# Side-chain choices in a minibinder against glycerol dehydratase

The target was glycerol dehydratase from Clostridia, possibly a single domain of it.

Target sequence: MIVKKPAIFIYTSEPDREILREICAGIEEEGVFYEIKEQTLVPKDARSTAARFAWQAAQDSMLGSGIGVSQRDAALQMRGLSVDRCVESYHVPTQAQCRKLGANSARAIKKMPFK

Starting binder sequence: SPEEEEARLAQSRARVYREMIYLPIRKKAEETGSEGDRALYESHYKQFKEYLEEQNVSLSFLN

A model of the two together, with the target as the first chain:
Amino acid sequence: MIVKKPAIFIYTSEPDREILREICAGIEEEGVFYEIKEQTLVPKDARSTAARFAWQAAQDSMLGSGIGVSQRDAALQMRGLSVDRCVESYHVPTQAQCRKLGANSARAIKKMPFK
Amino acid sequence: SPEEEEARLAQSRARVYREMIYLPIRKKAEETGSEGDRALYESHYKQFKEYLEEQNVSLSFLN
Repeated sequence: MIVKKPAIFIYTSEPDREILREICAGIEEEGVFYEIKEQTLVPKDARSTAARFAWQAAQDSMLGSGIGVSQRDAALQMRGLSVDRCVESYHVPTQAQCRKLGANSARAIKKMPFK
Repeated sequence: SPEEEEARLAQSRARVYREMIYLPIRKKAEETGSEGDRALYESHYKQFKEYLEEQNVSLSFLN
């Protein structure tokens, strides 16, 4: 019997390593599982690849929380929000912003106040 | 500017938290009236208010 672990999905395409690492650290500090999923198809007409990834990741995750990372862009989304209204998004976030974004993805699941 | 961008992000986070978490918790407390549900709401109210003050976002989000 295969048991599917509930996890936050992080959809990526050529992600900056430092950004991704800090985001993951933020999630880990909040104690929620996550899975990194490299995407092979990047929507040509997406205004923000990271935002579109975050939206799709939130749709696909059983937990309803998703993160997108494309190069140096990062975004956080929750299932139920429109594709153009993510929780937060950044172009070239600082390490502190990456940690916060990761933590907030988990806090959304735990229904806690955001940082 | 970085300050304007952080203000915009703080407002976005406040709006989303209010819609997806805070208001449902308040509604549950109102519907049940249980000690546990009300305590949870009061905790969220306090933390949300502190967040709004720290981020210089309107306290009207509490309403």

All structures and binding outcomes described here were predicted by computation, and none was measured in an experiment.

## The binder's first helix

The first mutant, Glu6Phe, replaced a binder glutamate that hydrogen-bonded to Gln97, on a helix of the target. Predicted affinity was far lower, and the starting design remained the current lead. The mutant could not be placed on the target with confidence, so its contacts were unknown. A phenyl ring cannot reproduce a carboxylate's hydrogen bond, and its bulk may also have suited this polar site poorly.

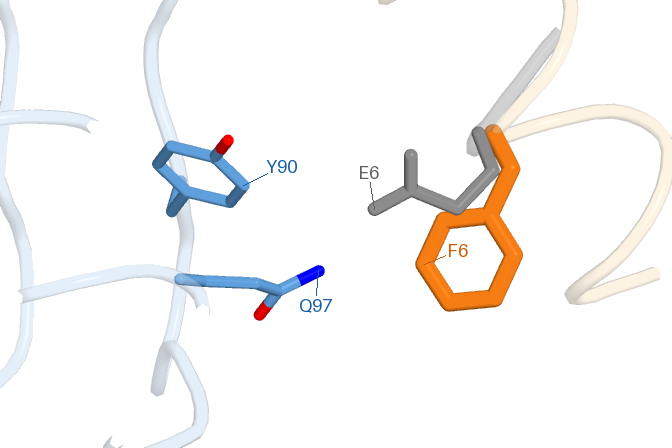
Glu6Phe is overlaid on the starting design's pose near target Tyr90 and Gln97, with the old side chain in gray, the new one in orange and target residues in blue. Only one of the repeated predictions is pictured each time, with dashes for its possible hydrogen bonds; the text goes by what most predictions agree on, which may be fewer bonds.

Val16Tyr altered a valine that sat against a hydrophobic patch formed by target Leu81, Val87 and Phe114. The result was a large predicted loss. No reliable binding arrangement emerged, possibly because a site that fitted valine had no room for a long aromatic side chain with a polar tip.

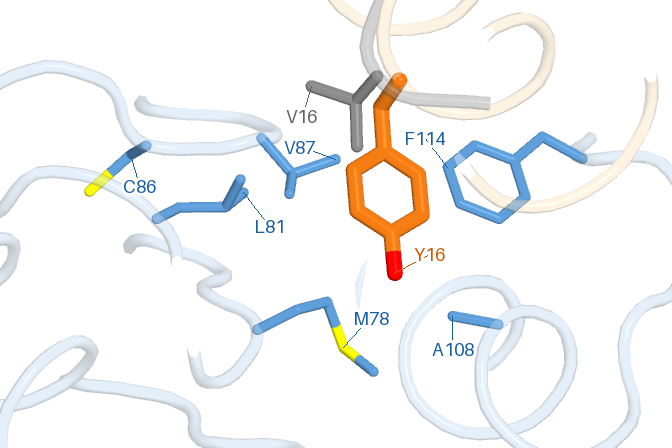
Val16Tyr is shown among target Met78, Leu81, Cys86, Val87, Ala108 and Phe114.

Val16Leu exchanged the same valine, on the same patch, for another aliphatic residue. This mutant was a far poorer predicted binder, and Val16 stayed. Its placement was again uncertain. Hydrophobicity alone was apparently insufficient: leucine branches one carbon farther from the backbone than valine does, which may have put its bulk where the target could not accept it.

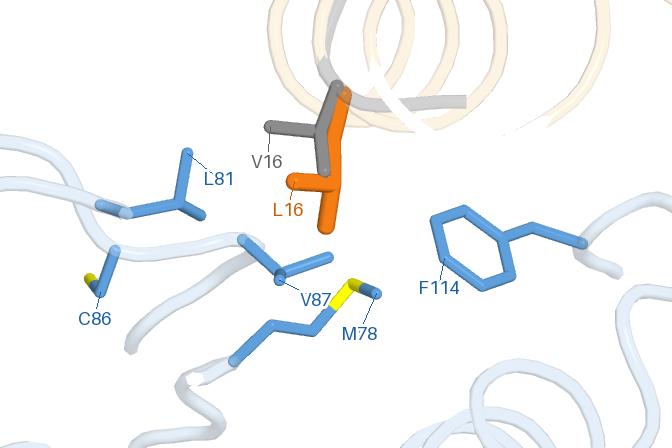
Val16Leu is overlaid on the starting design's pose, with target Met78, Leu81, Cys86, Val87 and Phe114.

Arg15Glu reversed the charge of a binder arginine that lay close to the target's Arg85. Predicted binding improved, and the mutant became the current lead. Glu15 made only glancing contact with that target arginine, so the gain probably came from relieving repulsion between positive charges more than from any close new pairing.

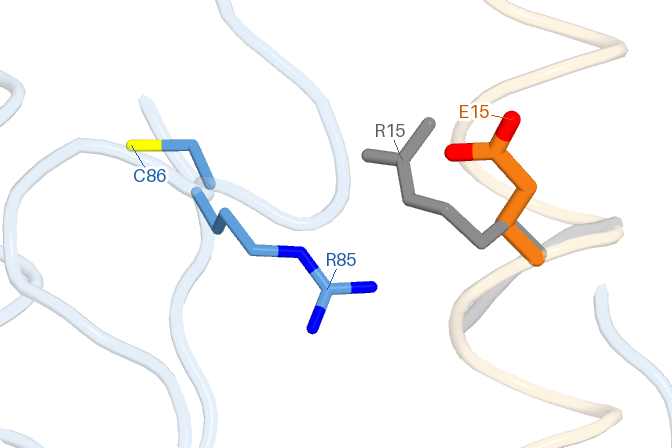
Arg15Glu is shown beside target Arg85 and Cys86.

## The second helix and the binder's tail

Tyr51Ile changed a tyrosine in the binder's second helix that rested against target Lys115. It brought a predicted gain and was carried forward with Glu15. Ile51 lay against target Pro113 instead, while binder Arg13 lost its hydrogen bond to target Tyr90. A smaller side chain may have fitted more easily beside the target's terminal loop in this design.

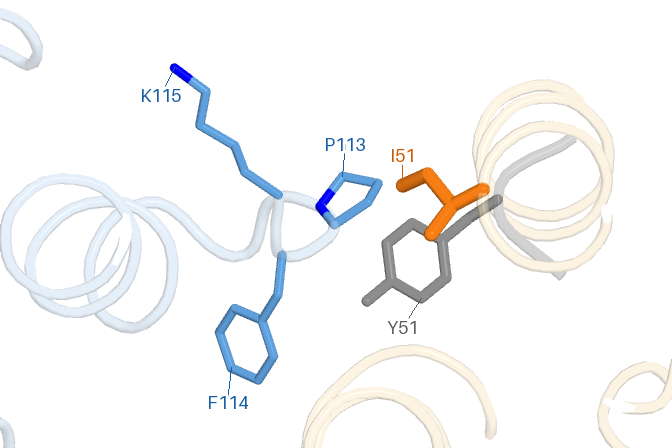
Tyr51Ile is shown with target Pro113, Phe114 and Lys115.

Gln47Phe put an aromatic ring in place of a glutamine that also touched target Pro113. Predicted binding was sharply reduced, and Gln47 was retained. The modelled complex was too uncertain to give contacts. Aromatic rings often stack well on proline, but here the rigid ring may have crowded a space that flexible glutamine could adapt to.

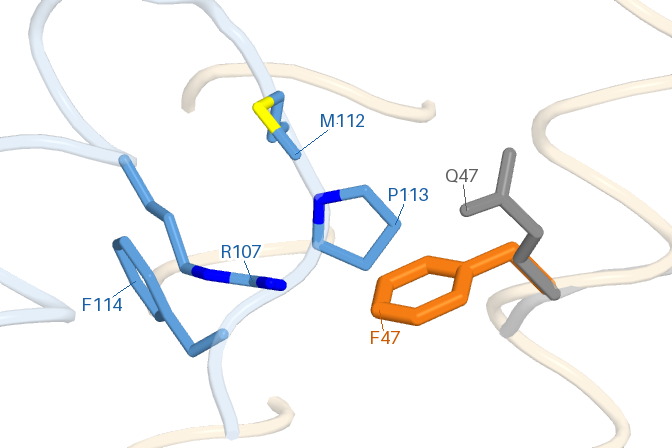
Gln47Phe is overlaid on the current lead's pose near target Arg107, Met112, Pro113 and Phe114.

Ile51Thr made the side chain at position 51, then against target Pro113, smaller and more polar. Predicted affinity was about the same, so Ile51 stayed. Threonine kept the proline contact, perhaps because it shares isoleucine's branching at the beta carbon. Binder Met20 and His44 picked up packing with target Gly80 and Lys111, respectively, and binder Gln55 hydrogen-bonded to the backbone of target Phe114. Against this, binder Ser12 lost its bond to the backbone of target Cys86.

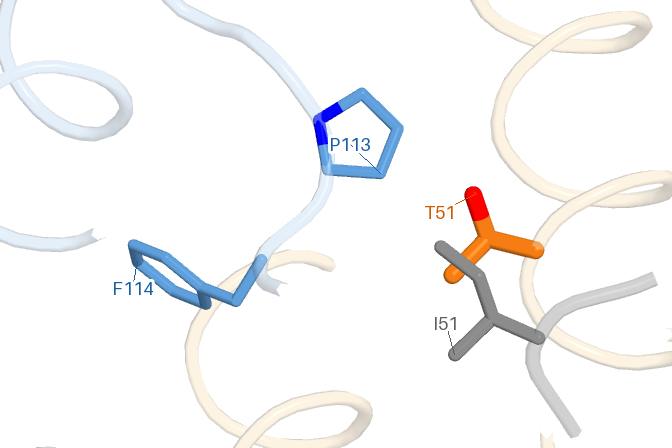
Ile51Thr is shown next to target Pro113 and Phe114.

Gln55Trp enlarged a residue that only grazed target Lys115. A large predicted loss followed, and the mutation was dropped. The tryptophan did pack against target Phe114 and Lys115, so the contacts did not explain the result. Added contact was no guarantee of higher predicted affinity.

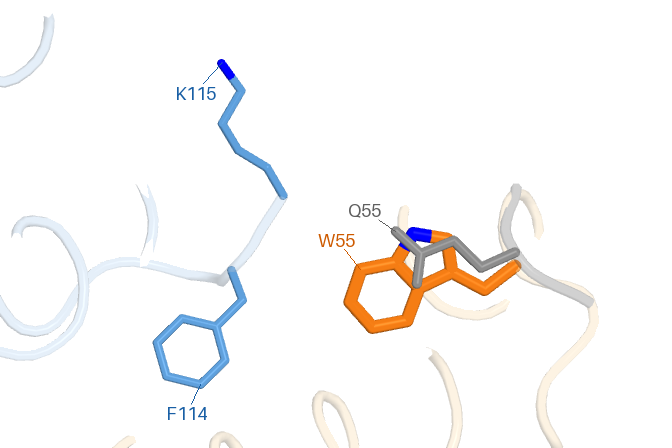
Gln55Trp is shown with target Phe114 and Lys115.

Phe61Leu lay in the binder's tail, where the phenylalanine had no lasting contact with the target. Predicted binding was essentially unchanged, and Phe61 remained. Leucine found no partner on the target either, as expected for a position outside the interface.

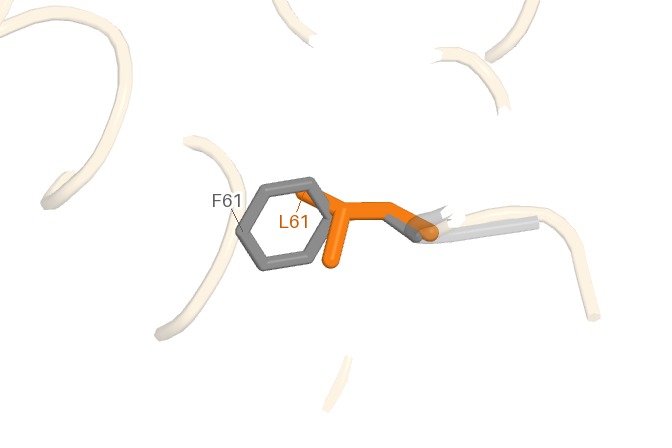
Phe61Leu is shown with no target residue near enough to draw.

## Along the target's strand and loops

Leu9Asn/Glu53Ile combined a mutation in each helix. Leu9 had lain against Glu88 and Tyr90 on a target strand, whereas Glu53 had no regular target partner. The double mutant was a better predicted binder and became the current lead.

Asn9 preserved leucine's packing and added a hydrogen bond to the backbone of target Ser89. Nearby, binder Glu5 met target Tyr90 and bonded to the backbone of target His91, and binder Glu6 gained a hydrogen bond to that same tyrosine. Packing was lost between binder Met20 and target Leu81, and between binder Ile51 and target Pro113. Ile53 formed no consistent target contact. An amide is well suited to a strand's exposed backbone, which offered a plausible explanation, but neither mutation was tested alone and the gain belonged to the pair.

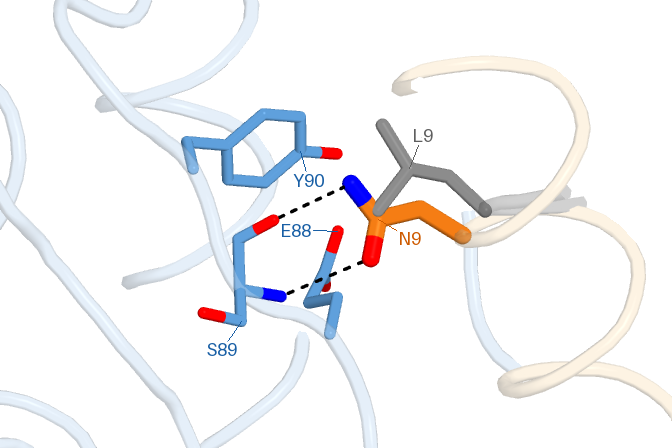
Leu9Asn is shown along target Glu88, Ser89 and Tyr90.

Met20Glu introduced a charge where methionine had leaned on target Met78. There was no clear predicted gain or loss, and Met20 stayed. Glu20 touched both Met78 and Leu81 of the target, suggesting that its methylene groups could stand in for part of methionine's nonpolar chain.

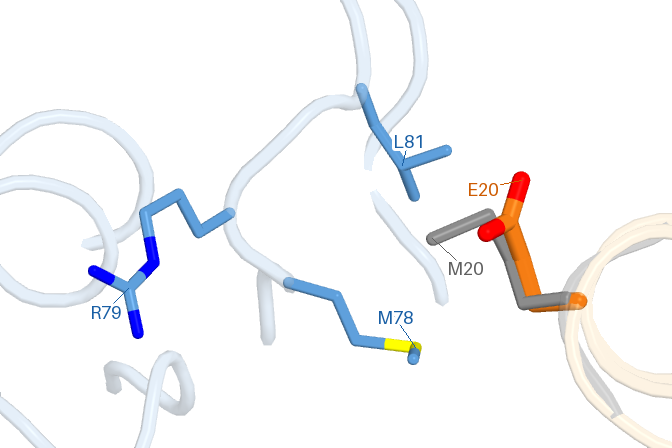
Met20Glu is shown with target Met78, Arg79 and Leu81.

Tyr17Asp removed a ring that spanned Met112, Pro113 and Phe114 in the target's terminal loop. Predicted affinity held about level, and the current lead kept its tyrosine. Asp17 reached only target Phe114, and a backbone hydrogen bond between binder Arg13 and target Val87 disappeared. Binder Met20 and Ile51, however, regained their packing on target Leu81 and Pro113, which may have compensated.

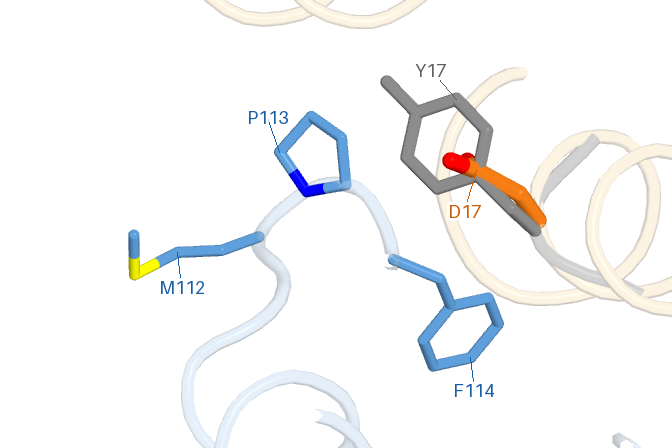
Tyr17Asp is shown against target Met112, Pro113 and Phe114.

## Inner and outer faces of both helices

Ala39Lys added a positive charge at a second-helix position that had no stable contact with the target. Predicted binding was little changed, and the mutation was not kept. The lysine did not engage the target either, which probably explained the lack of effect.

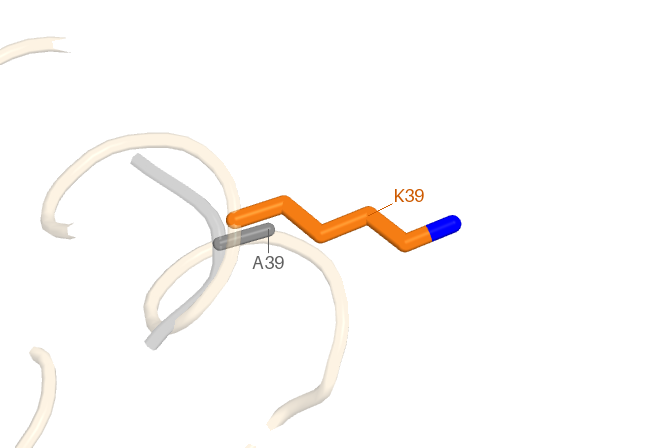
Ala39Lys is shown without target residues, none being close enough to draw.

Ile51Thr was then made in the lead containing Asn9 and Ile53, where Ile51 merely brushed target Pro113 and Phe114. The mutant was a comparable predicted binder and did not replace the current lead. Thr51 skimmed target Phe114, and binder Tyr17 lost contact with target Met112. With so little packing at position 51, there was probably little for the substitution to disturb.

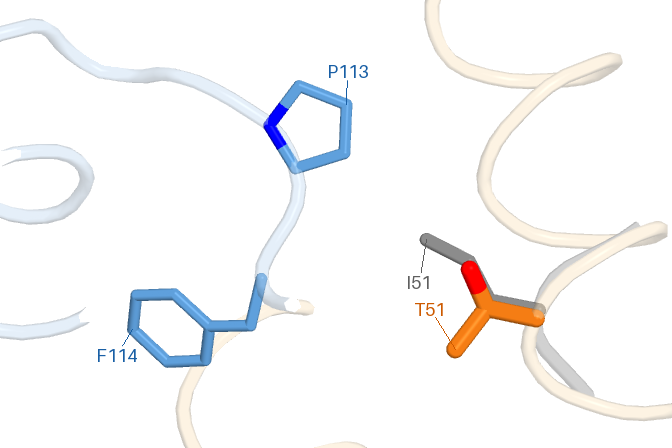
Ile51Thr is shown near target Pro113 and Phe114.

Val16Ile/Ile51Tyr extended the valine that sat on target Leu81, Val87 and Phe114, and restored tyrosine where isoleucine lightly touched target Pro113 and Phe114. Predicted affinity was similar, and neither mutation was carried forward. Ile16 contacted target Leu81, Arg85 and Val87, Tyr51 returned to target Lys115, and binder Tyr17 lost its packing on target Met112.

Isoleucine keeps valine's beta branch, which might explain why this mutant fared differently from those with leucine or tyrosine at position 16. The paired mutations could also have offset each other, or position 51 could have mattered less in this lead.

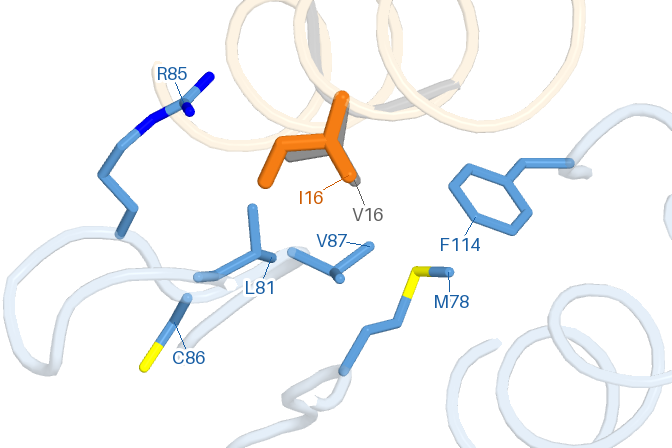
Val16Ile is shown among target Met78, Leu81, Arg85, Cys86, Val87 and Phe114.

Gln11Arg changed a first-helix glutamine that lacked any persistent target contact. It made no appreciable difference to predicted binding, so Gln11 stayed. Arg11 likewise had no steady partner. Comparison with binder position 15 suggested that the cost of a positive charge depended on its nearness to a like charge on the target.

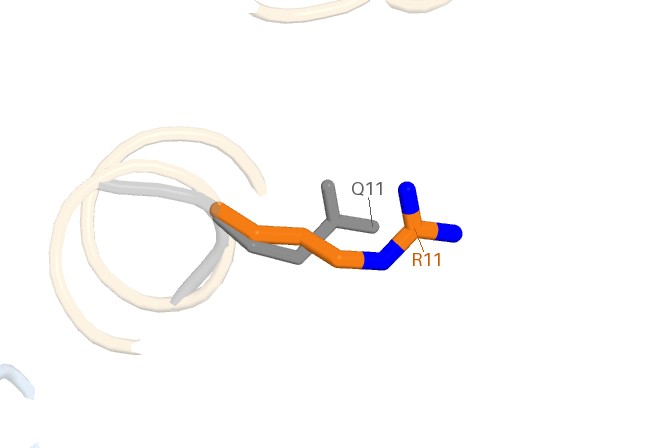
Gln11Arg is shown with no target residue within drawing range.

His44Arg lengthened a second-helix residue that rested on target Pro113. Predicted affinity was about unchanged, and His44 was retained. Arg44 lay against target Met112, and both it and binder Tyr17 hydrogen-bonded to the backbone of target Lys111. Binder Met20 shifted from target Met78 to Gly80 and Leu81. One set of contacts seemed to have been traded for another of similar value.

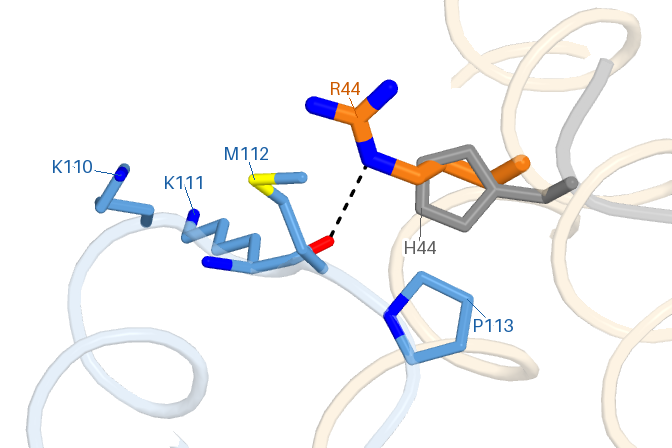
His44Arg is shown beside target Lys110, Lys111, Met112 and Pro113.

## The interface as a whole

The best design of the series carried Leu9Asn/Arg15Glu/Tyr51Ile/Glu53Ile. It was a far better predicted binder than the starting design, and its interface was modelled with confidence.

Final binder sequence: SPEEEEARNAQSRAEVYREMIYLPIRKKAEETGSEGDRALYESHYKQFKEILIEQNVSLSFLN

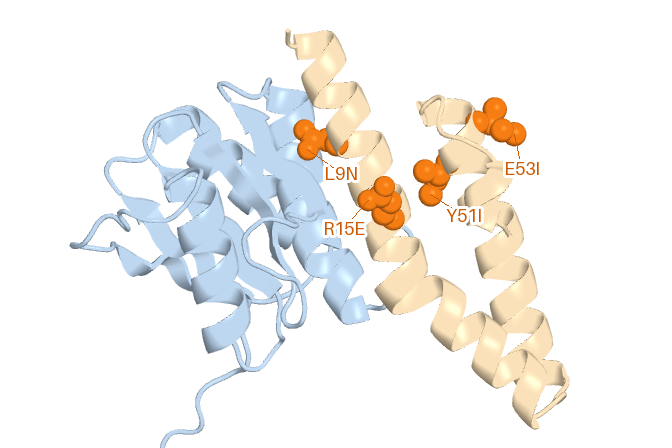
The final complex is shown with the target in pale blue, the binder in pale orange and the side chains that differ from the start as orange spheres.

The predictions favored a first helix that combined polar contacts with a closely fitted hydrophobic residue. Binder Glu6 hydrogen-bonded to target Tyr90 and Gln97, while binder Glu5, Asn9 and Ser12 bonded to the target backbone between Cys86 and His91, although Asn9 was only ever assessed together with Ile53. Binder Arg13 and Glu19 formed salt bridges with target Glu88 and Arg85, respectively, but were never varied. Near that target arginine, binder position 15 favored glutamate over arginine. Position 16 favored a compact, beta-branched hydrophobic side chain against target Leu81, Val87 and Phe114.

Beside the target's terminal loop, the predictions favored keeping glutamine at binder positions 47 and 55. At position 51, isoleucine was preferred to tyrosine when that change was made alone, and threonine served about as well. Binder positions 17, 20 and 44 touched the target but tolerated the replacements tried, and changes at 11, 39 and 61 mattered little. The choices to avoid, each a large predicted loss, were leucine at position 16 and the bulky aromatic residues tried at positions 6, 16, 47 and 55.